The target is a rhodanese-related sulfurtransferase from [Clostridium] aminophilum.

Target sequence: MNKEIFDQYLKLIKSGNPALLLDVRSSEEYGEYHLNGSVNIPLNQLKMKMPRDYPDMRLPIFVYCQSGYRAKEGAAILKEQGYWNVNSLGGLA

Starting nanobody binder, numbered sequentially along the chain: QVQLVESGGGLVQVGGSLRLSCVVSGSISDILQMGWYRQAPGKRREMVADIFFNDTTDYAGSVKGRFTISRDNAKKTSYLQMNNVKPEDTGVYYCRLIGGKQYWGQGTQVTVSS

Predicted complex (target, then binder):
Amino acid sequence: MNKEIFDQYLKLIKSGNPALLLDVRSSEEYGEYHLNGSVNIPLNQLKMKMPRDYPDMRLPIFVYCQSGYRAKEGAAILKEQGYWNVNSLGGLA
Amino acid sequence: QVQLVESGGGLVQVGGSLRLSCVVSGSISDILQMGWYRQAPGKRREMVADIFFNDTTDYAGSVKGRFTISRDNAKKTSYLQMNNVKPEDTGVYYCRLIGGKQYWGQGTQVTVSS
Repeated sequence: MNKEIFDQYLKLIKSGNPALLLDVRSSEEYGEYHLNGSVNIPLNQLKMKMPRDYPDMRLPIFVYCQSGYRAKEGAAILKEQGYWNVNSLGGLA
Repeated sequence: QVQLVESGGGLVQVGGSLRLSCVVSGSISDILQMGWYRQAPGKRREMVADIFFNDTTDYAGSVKGRFTISRDNAKKTSYLQMNNVKPEDTGVYYCRLIGGKQYWGQGTQVTVSS
């Protein structure tokens, strides 16, 4: 987990600013445990659900997964979709 | 290996105060988040309070303004200060830790009596 980037997320939330903590793991992985405050949208559902549920492309998004690989992929997908403030946190491990 | 041990539970009167502690023992290198959950009989375990590595906190609405989470980084300890307790605060309180993976404590009973 990149703590410097995660600190940026936590500071936004502490100051009352909007930000999304996004868990791109499977729903089963999320159900076992996750960071409190996170929203789960599995990697393969990002293209469909993100514009539907989070249409504001200015929303800062902080992406994590278990090991970091899916977080990098998810961040790339979101940048391609027009989200201009997307940050990969890496993994929980 | 890694163990979380809760203490400080017991009987407390309505409107009273209680302080819970959770001590992390064993080797853990990177604590990301600690927290407290509670479970009443027949109910699901629910989040009460969280504290992150930078001391950012979050609370369930039902305890906001009454409970305070804190930590002592050097002692690897989390605290839950419970003030103005209510009957609905009765339950088993579990310490939770995210640090590489998830860890749970065994729980400590809190009983609020009128």

All structures and binding effects described here are computed predictions, not experimental measurements.

The first variant carries G100M in the binder's CDR3 and comes out far behind the starting design in the prediction. G100 only grazes target Y33, Q66, L92 and A93, and with methionine the complex cannot be modelled reliably. The loop may need glycine's flexibility or small size at this point. The starting design remains the template, the best design so far and the basis for the next substitutions.

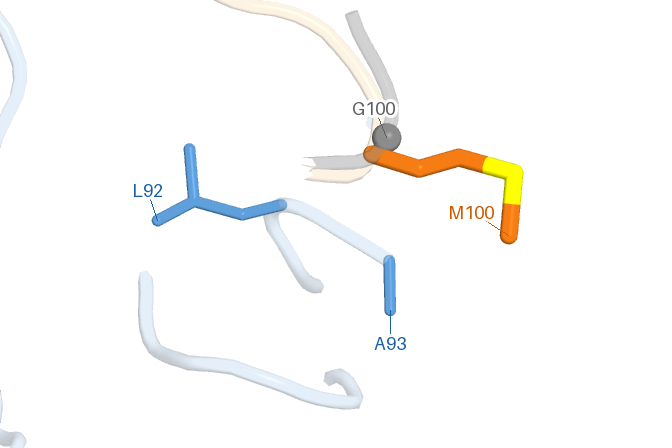
G100M near target L92 and A93, with the old side chain in gray, the new one in orange and target residues in blue. Throughout, dashed lines are the polar contacts of just the one model drawn; the text follows the consensus of the predictions, so the two can differ.

Combining F52S in CDR2 with G100P gives a large predicted loss, and the binding mode becomes uncertain. In the template, F52 lies against target F6 and L10, a hydrophobic patch that a small, polar serine would cover poorly. Proline also restricts the backbone where glycine leaves it free. Either substitution could be responsible.

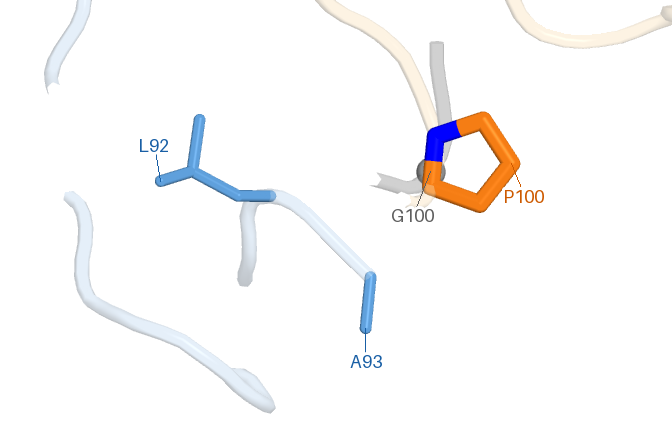
G100P near target L92 and A93, with the variant laid onto the earlier design's pose.

T56I, in CDR2, is predicted to be beneficial. Threonine makes only marginal contact with target L10 and K14, whereas isoleucine packs against both and against K11. Lysine has a long hydrocarbon stem beneath its charged tip, so these helix residues can offer a nonpolar surface, which probably suits the larger, more hydrophobic side chain. This variant becomes the template.

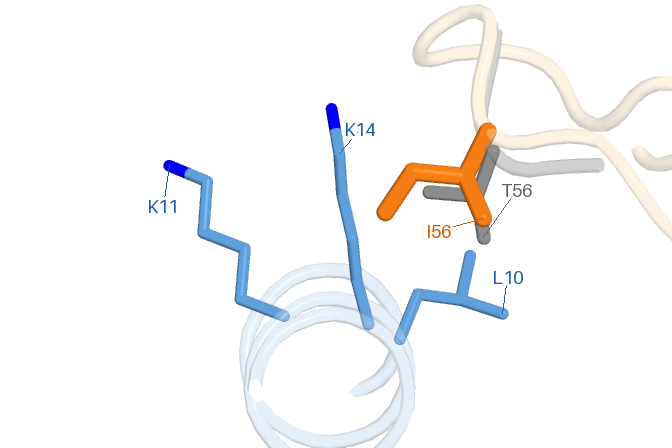
T56I with target L10, K11 and K14.

For F52Q together with F53Y, the predicted effect is strongly negative. The template's adjacent phenylalanines share target F6 and L10, and F53 also reaches K3 and D7. The variant has no dependable placement on the target. Both substitutions add polarity over a largely nonpolar patch, which may be unfavorable, although their effects cannot be separated.

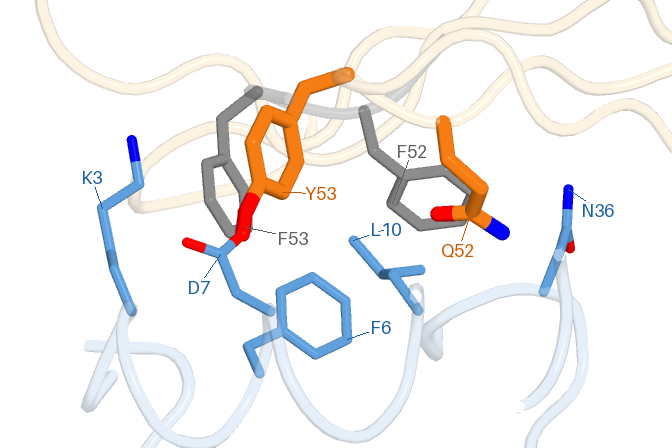
F53Y and F52Q with target K3, F6, D7, L10 and N36.

The next variant pairs D58F in CDR2 with K101G in CDR3, for a large predicted gain. D58 has no lasting contact with the target, but F58 rests on L10, I13 and K14, and the backbone of binder T57 gains a hydrogen bond to K14. Binder position 101 stays peripheral: lysine brushes target Y33 and L92, and glycine only Y33. Extended hydrophobic coverage of the helix is the more apparent explanation, but neither substitution is tested alone. Both enter the template.

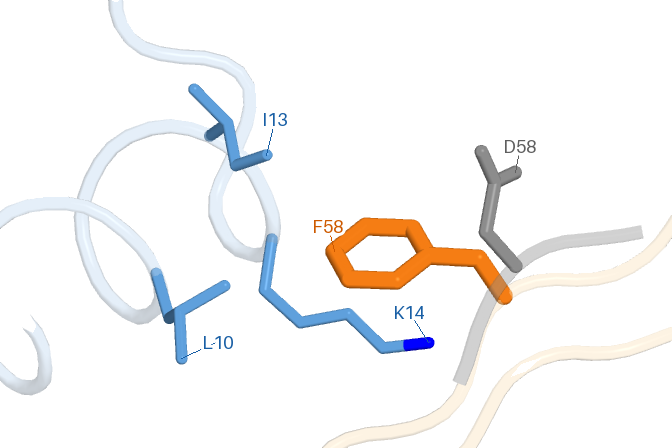
D58F with target L10, I13 and K14.

I98D, in CDR3, is predicted to be strongly deleterious. Isoleucine packs against target Y33, and aspartate replaces this with a hydrogen bond to the same residue. Elsewhere, binder L32 gains contact with target F6. The new bond apparently does not repay the loss of nonpolar contact and the cost of drawing a charged group away from water.

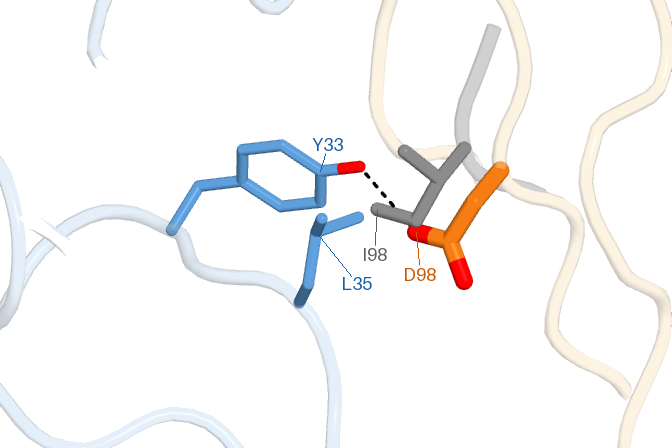
I98D with target Y33 and L35.

With F52K and T57Y, the design falls far behind the template in the prediction. K52 still touches target L10 but loses the phenylalanine's contact with F6, and binder F58 no longer packs on target K14. Y57 retains the hydrogen bond to K14, as a bond made through the backbone need not depend on the side chain. Replacing a ring with a charged chain at the hydrophobic patch is a plausible cause, though the tyrosine may contribute.

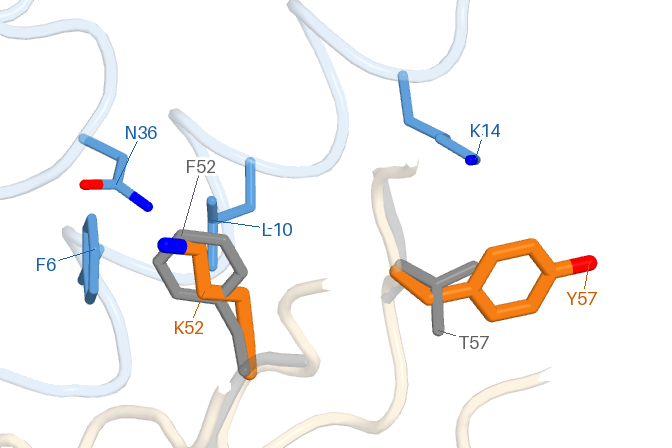
F52K and T57Y with target F6, L10, K14 and N36.

I56A on its own produces a large predicted loss. The isoleucine's packing against target L10, K11 and K14 disappears, and alanine makes no steady contact in its place. Binder R96 also loses a hydrogen bond to target N36, while binder D50 and I98 gain packing on N36 and L35, respectively. Together with T56I, this suggests that position 56 needs enough nonpolar bulk to reach the helix.

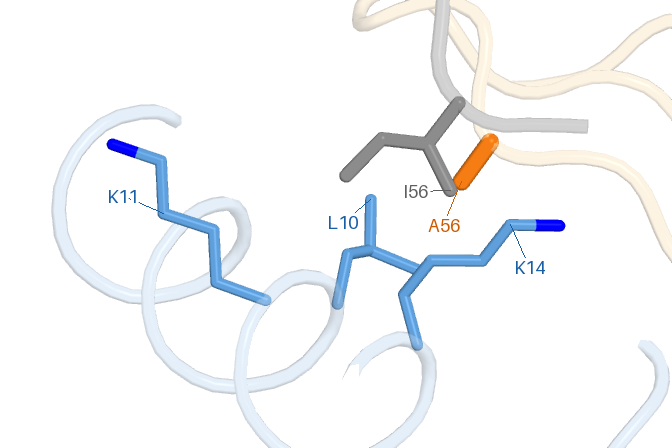
I56A with target L10, K11 and K14.

A variant with F53L and the CDR3 substitution R96H comes out behind in the prediction. Where F53 spans target K3, F6, D7 and L10, leucine contacts only F6. R96 hydrogen-bonds to target N36 and the backbone of H34, but the shorter histidine merely skims target Y33. The hydrogen bonds from binder Y37 to N36 and binder N54 to D7 also go, as does the contact of I56 with K11. Binder L32 picks up target F6, and binder Q33 engages L35 and the N36 backbone, evidently without making up the deficit.

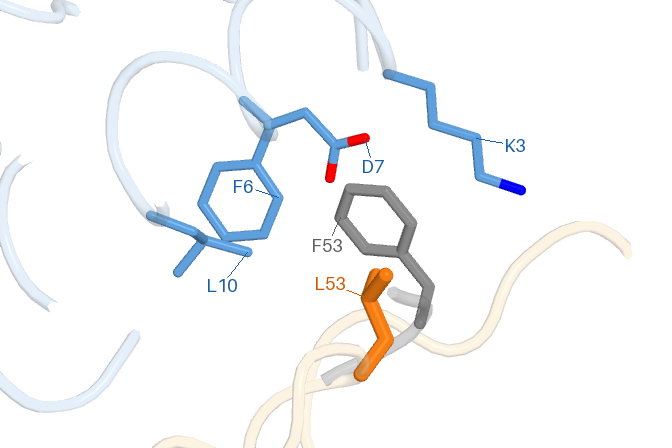
F53L with target K3, F6, D7 and L10.

The predicted effect of Q33R, in CDR1, is strongly negative. The binder's glutamine sits at the edge of contact with target L35 and N36, and the arginine variant yields no reliable model of the complex. A long, positively charged side chain may be hard to accommodate beside this loop, but there are no modelled contacts to confirm that.

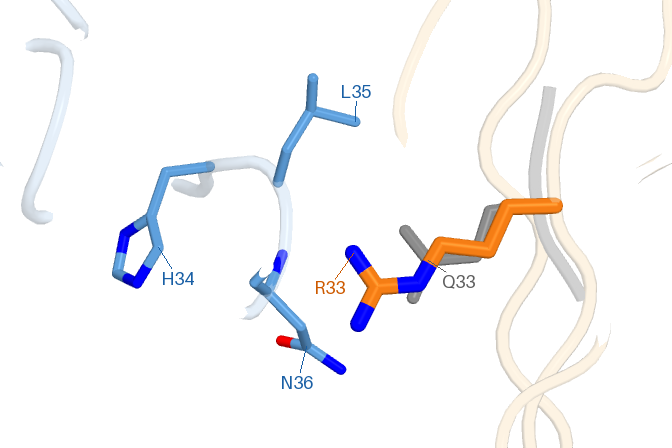
Q33R near target H34, L35 and N36, with the variant laid onto the earlier design's pose.

Introducing I31Y in CDR1 and N54I in CDR2 leads to a large predicted loss. I31 hardly reaches target K3, whereas Y31 forms a backbone hydrogen bond to it. I54 packs on target D7 and L10 but cannot make the asparagine's hydrogen bond to D7. Binder F53 loses contact with those same residues, and F58 with K14. The isoleucine may displace its aromatic neighbor while depriving D7 of a polar partner, although a role for Y31 is not excluded.

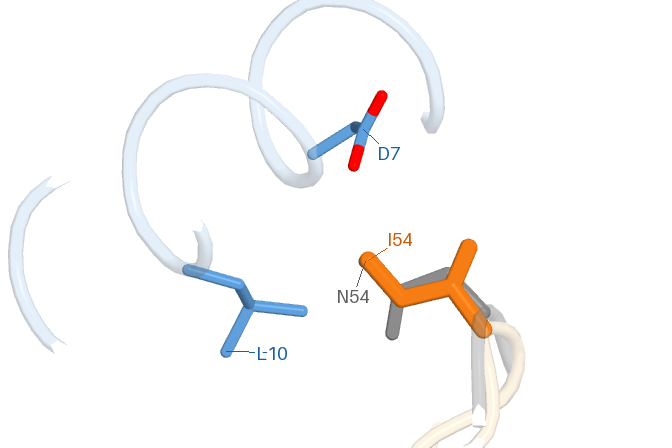
N54I with target D7 and L10.

F53V with N54Y is predicted to be highly deleterious. Valine keeps contact with target K3, F6 and D7 but not L10. Y54 packs on K3 and D7 and hydrogen-bonds to target E4, giving up the asparagine's bond to D7. Binder I56 loses target K11, while binder Q33 gains packing on N36. The added contacts seem a poor exchange for the ring at 53 and the D7 bond.

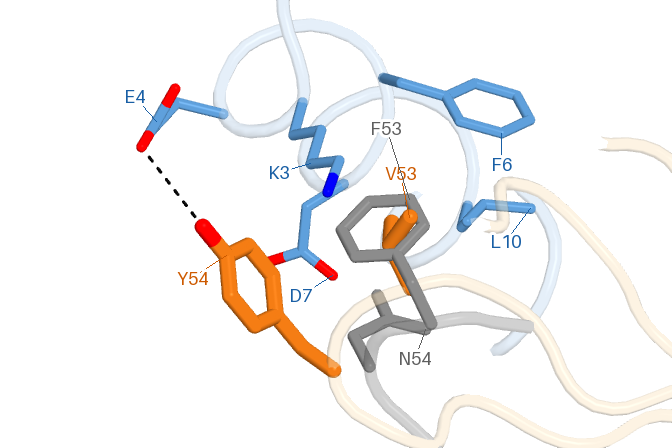
F53V and N54Y with target K3, E4, F6, D7 and L10.

When F52V is combined with R96Y, the prediction places the variant far behind, with no well-defined binding mode. The substitutions affect both the F52 packing on target F6 and L10 and the R96 hydrogen bonds to target N36 and the H34 backbone. Valine is hydrophobic but much smaller than phenylalanine, and tyrosine lacks arginine's multiple hydrogen-bond donors, so either could account for the result.

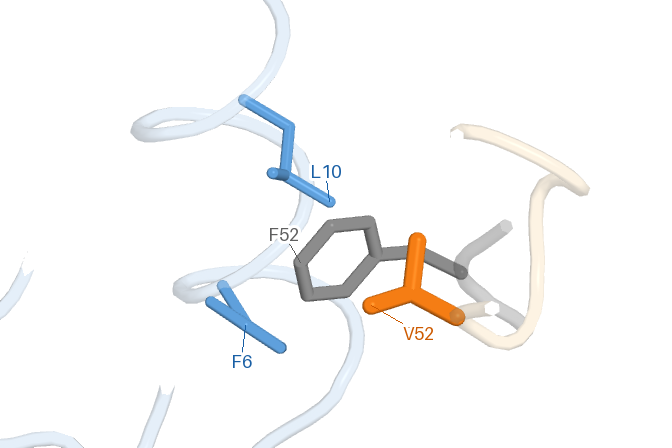
F52V with target F6 and L10.

Q33Y and T57D together come out ahead in the prediction. In place of glutamine's faint contacts, binder Y33 packs against target N36 and hydrogen-bonds to it. D57 keeps the backbone hydrogen bond to target K14 and adds a salt bridge to its positively charged side chain. Binder I98 shifts its packing from target Y33 to L35. Both new residues appear to complement their partners, and the benefit cannot be assigned to one. Both are carried into the template.

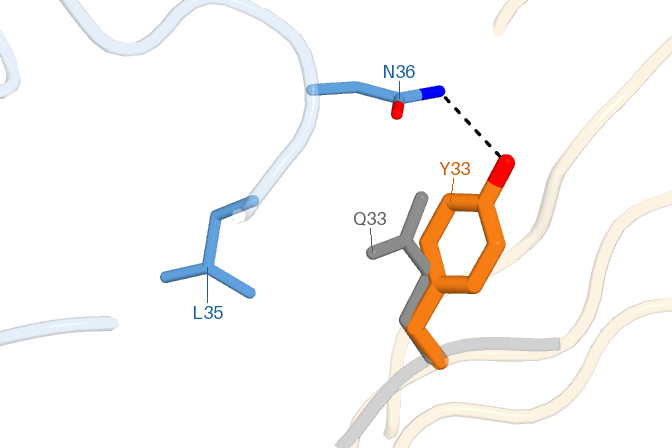
Q33Y with target L35 and N36.

The variant bearing I31V and F58Y shows a large predicted loss and cannot be positioned on the target with confidence. In the template, I31 lies at the fringe of target K3, and F58 packs on I13 and K14. The added hydroxyl might fit poorly there, but the contacts do not explain why two such conservative substitutions have so large an effect.

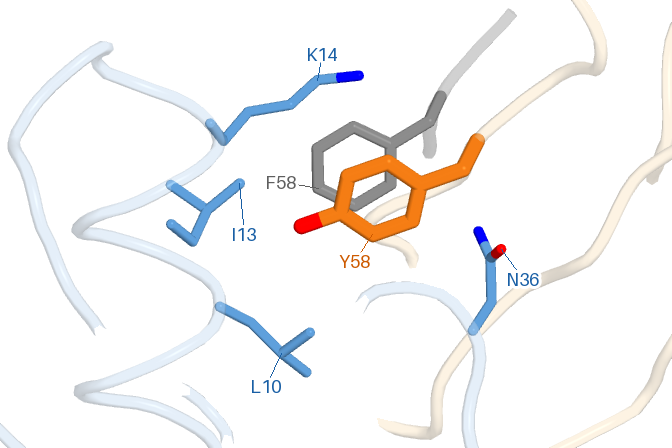
F58Y with target L10, I13, K14 and N36.

G101A is predicted to be essentially neutral. Alanine, like glycine, makes only glancing contact with target Y33. Binder L32 gains packing on target F6, while I98 loses it on L35. This peripheral position appears to tolerate a methyl group, and the template keeps its glycine.

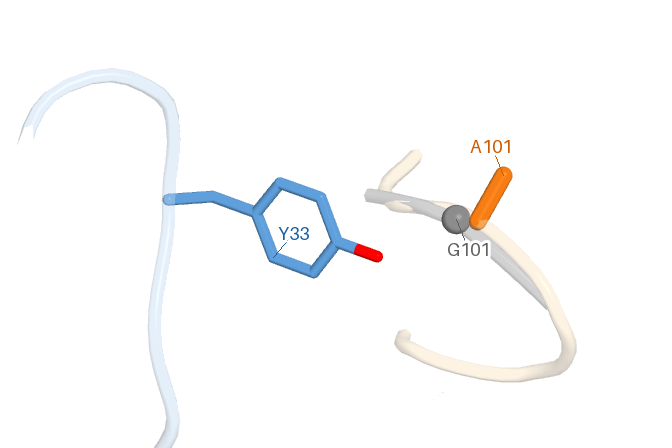
G101A near target Y33.

The best design overall carries Q33Y, T56I, T57D, D58F and K101G. It comes out far ahead of the starting design in the prediction, and its interface is modelled with confidence.

Final sequence: QVQLVESGGGLVQVGGSLRLSCVVSGSISDILYMGWYRQAPGKRREMVADIFFNDIDFYAGSVKGRFTISRDNAKKTSYLQMNNVKPEDTGVYYCRLIGGGQYWGQGTQVTVSS

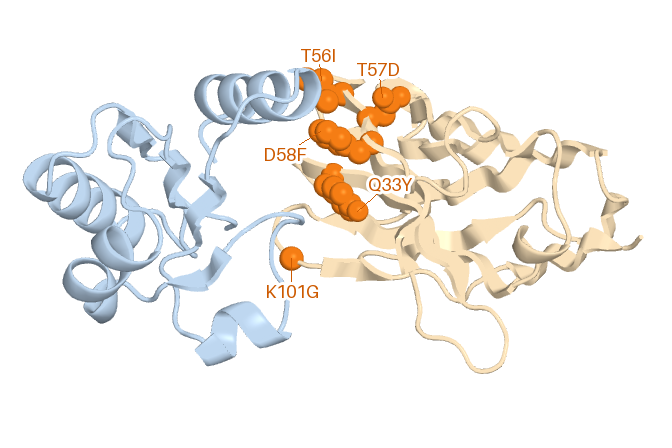
The whole final complex, with the target in pale blue, the binder in pale orange and the side chains that differ from the start as orange spheres.

The predictions favor a binder that covers the target's N-terminal helix with large nonpolar side chains: F52 on target F6 and L10, F53 on K3, F6 and D7, I56 on L10, K11 and K14, and F58 on I13 and K14. Evidence is most direct for position 56, since the phenylalanines are only changed alongside other residues. The helix's charges are met by polar partners, with binder D30 and D57 forming salt bridges to K3 and K14, and N54 hydrogen-bonding to D7.

At the target loop from Y33 to N36, the favored design directs hydrogen bonds from binder Y33, Y37, D50 and R96 to N36, with R96 also engaging the H34 backbone. Binder I98 supplies nonpolar contact with L35, and Q102 lies against target Y33. Glycine is preferred at binder position 100 despite its minimal contact, while either glycine or alanine serves at 101.

Taken singly, alanine at 56, aspartate at 98, arginine at 33 and methionine at 100 are all predicted to be strongly deleterious. The paired substitutions further argue against smaller or more polar residues at 52 and 53, tyrosine at 58, and giving up the hydrogen bonds of N54 or R96.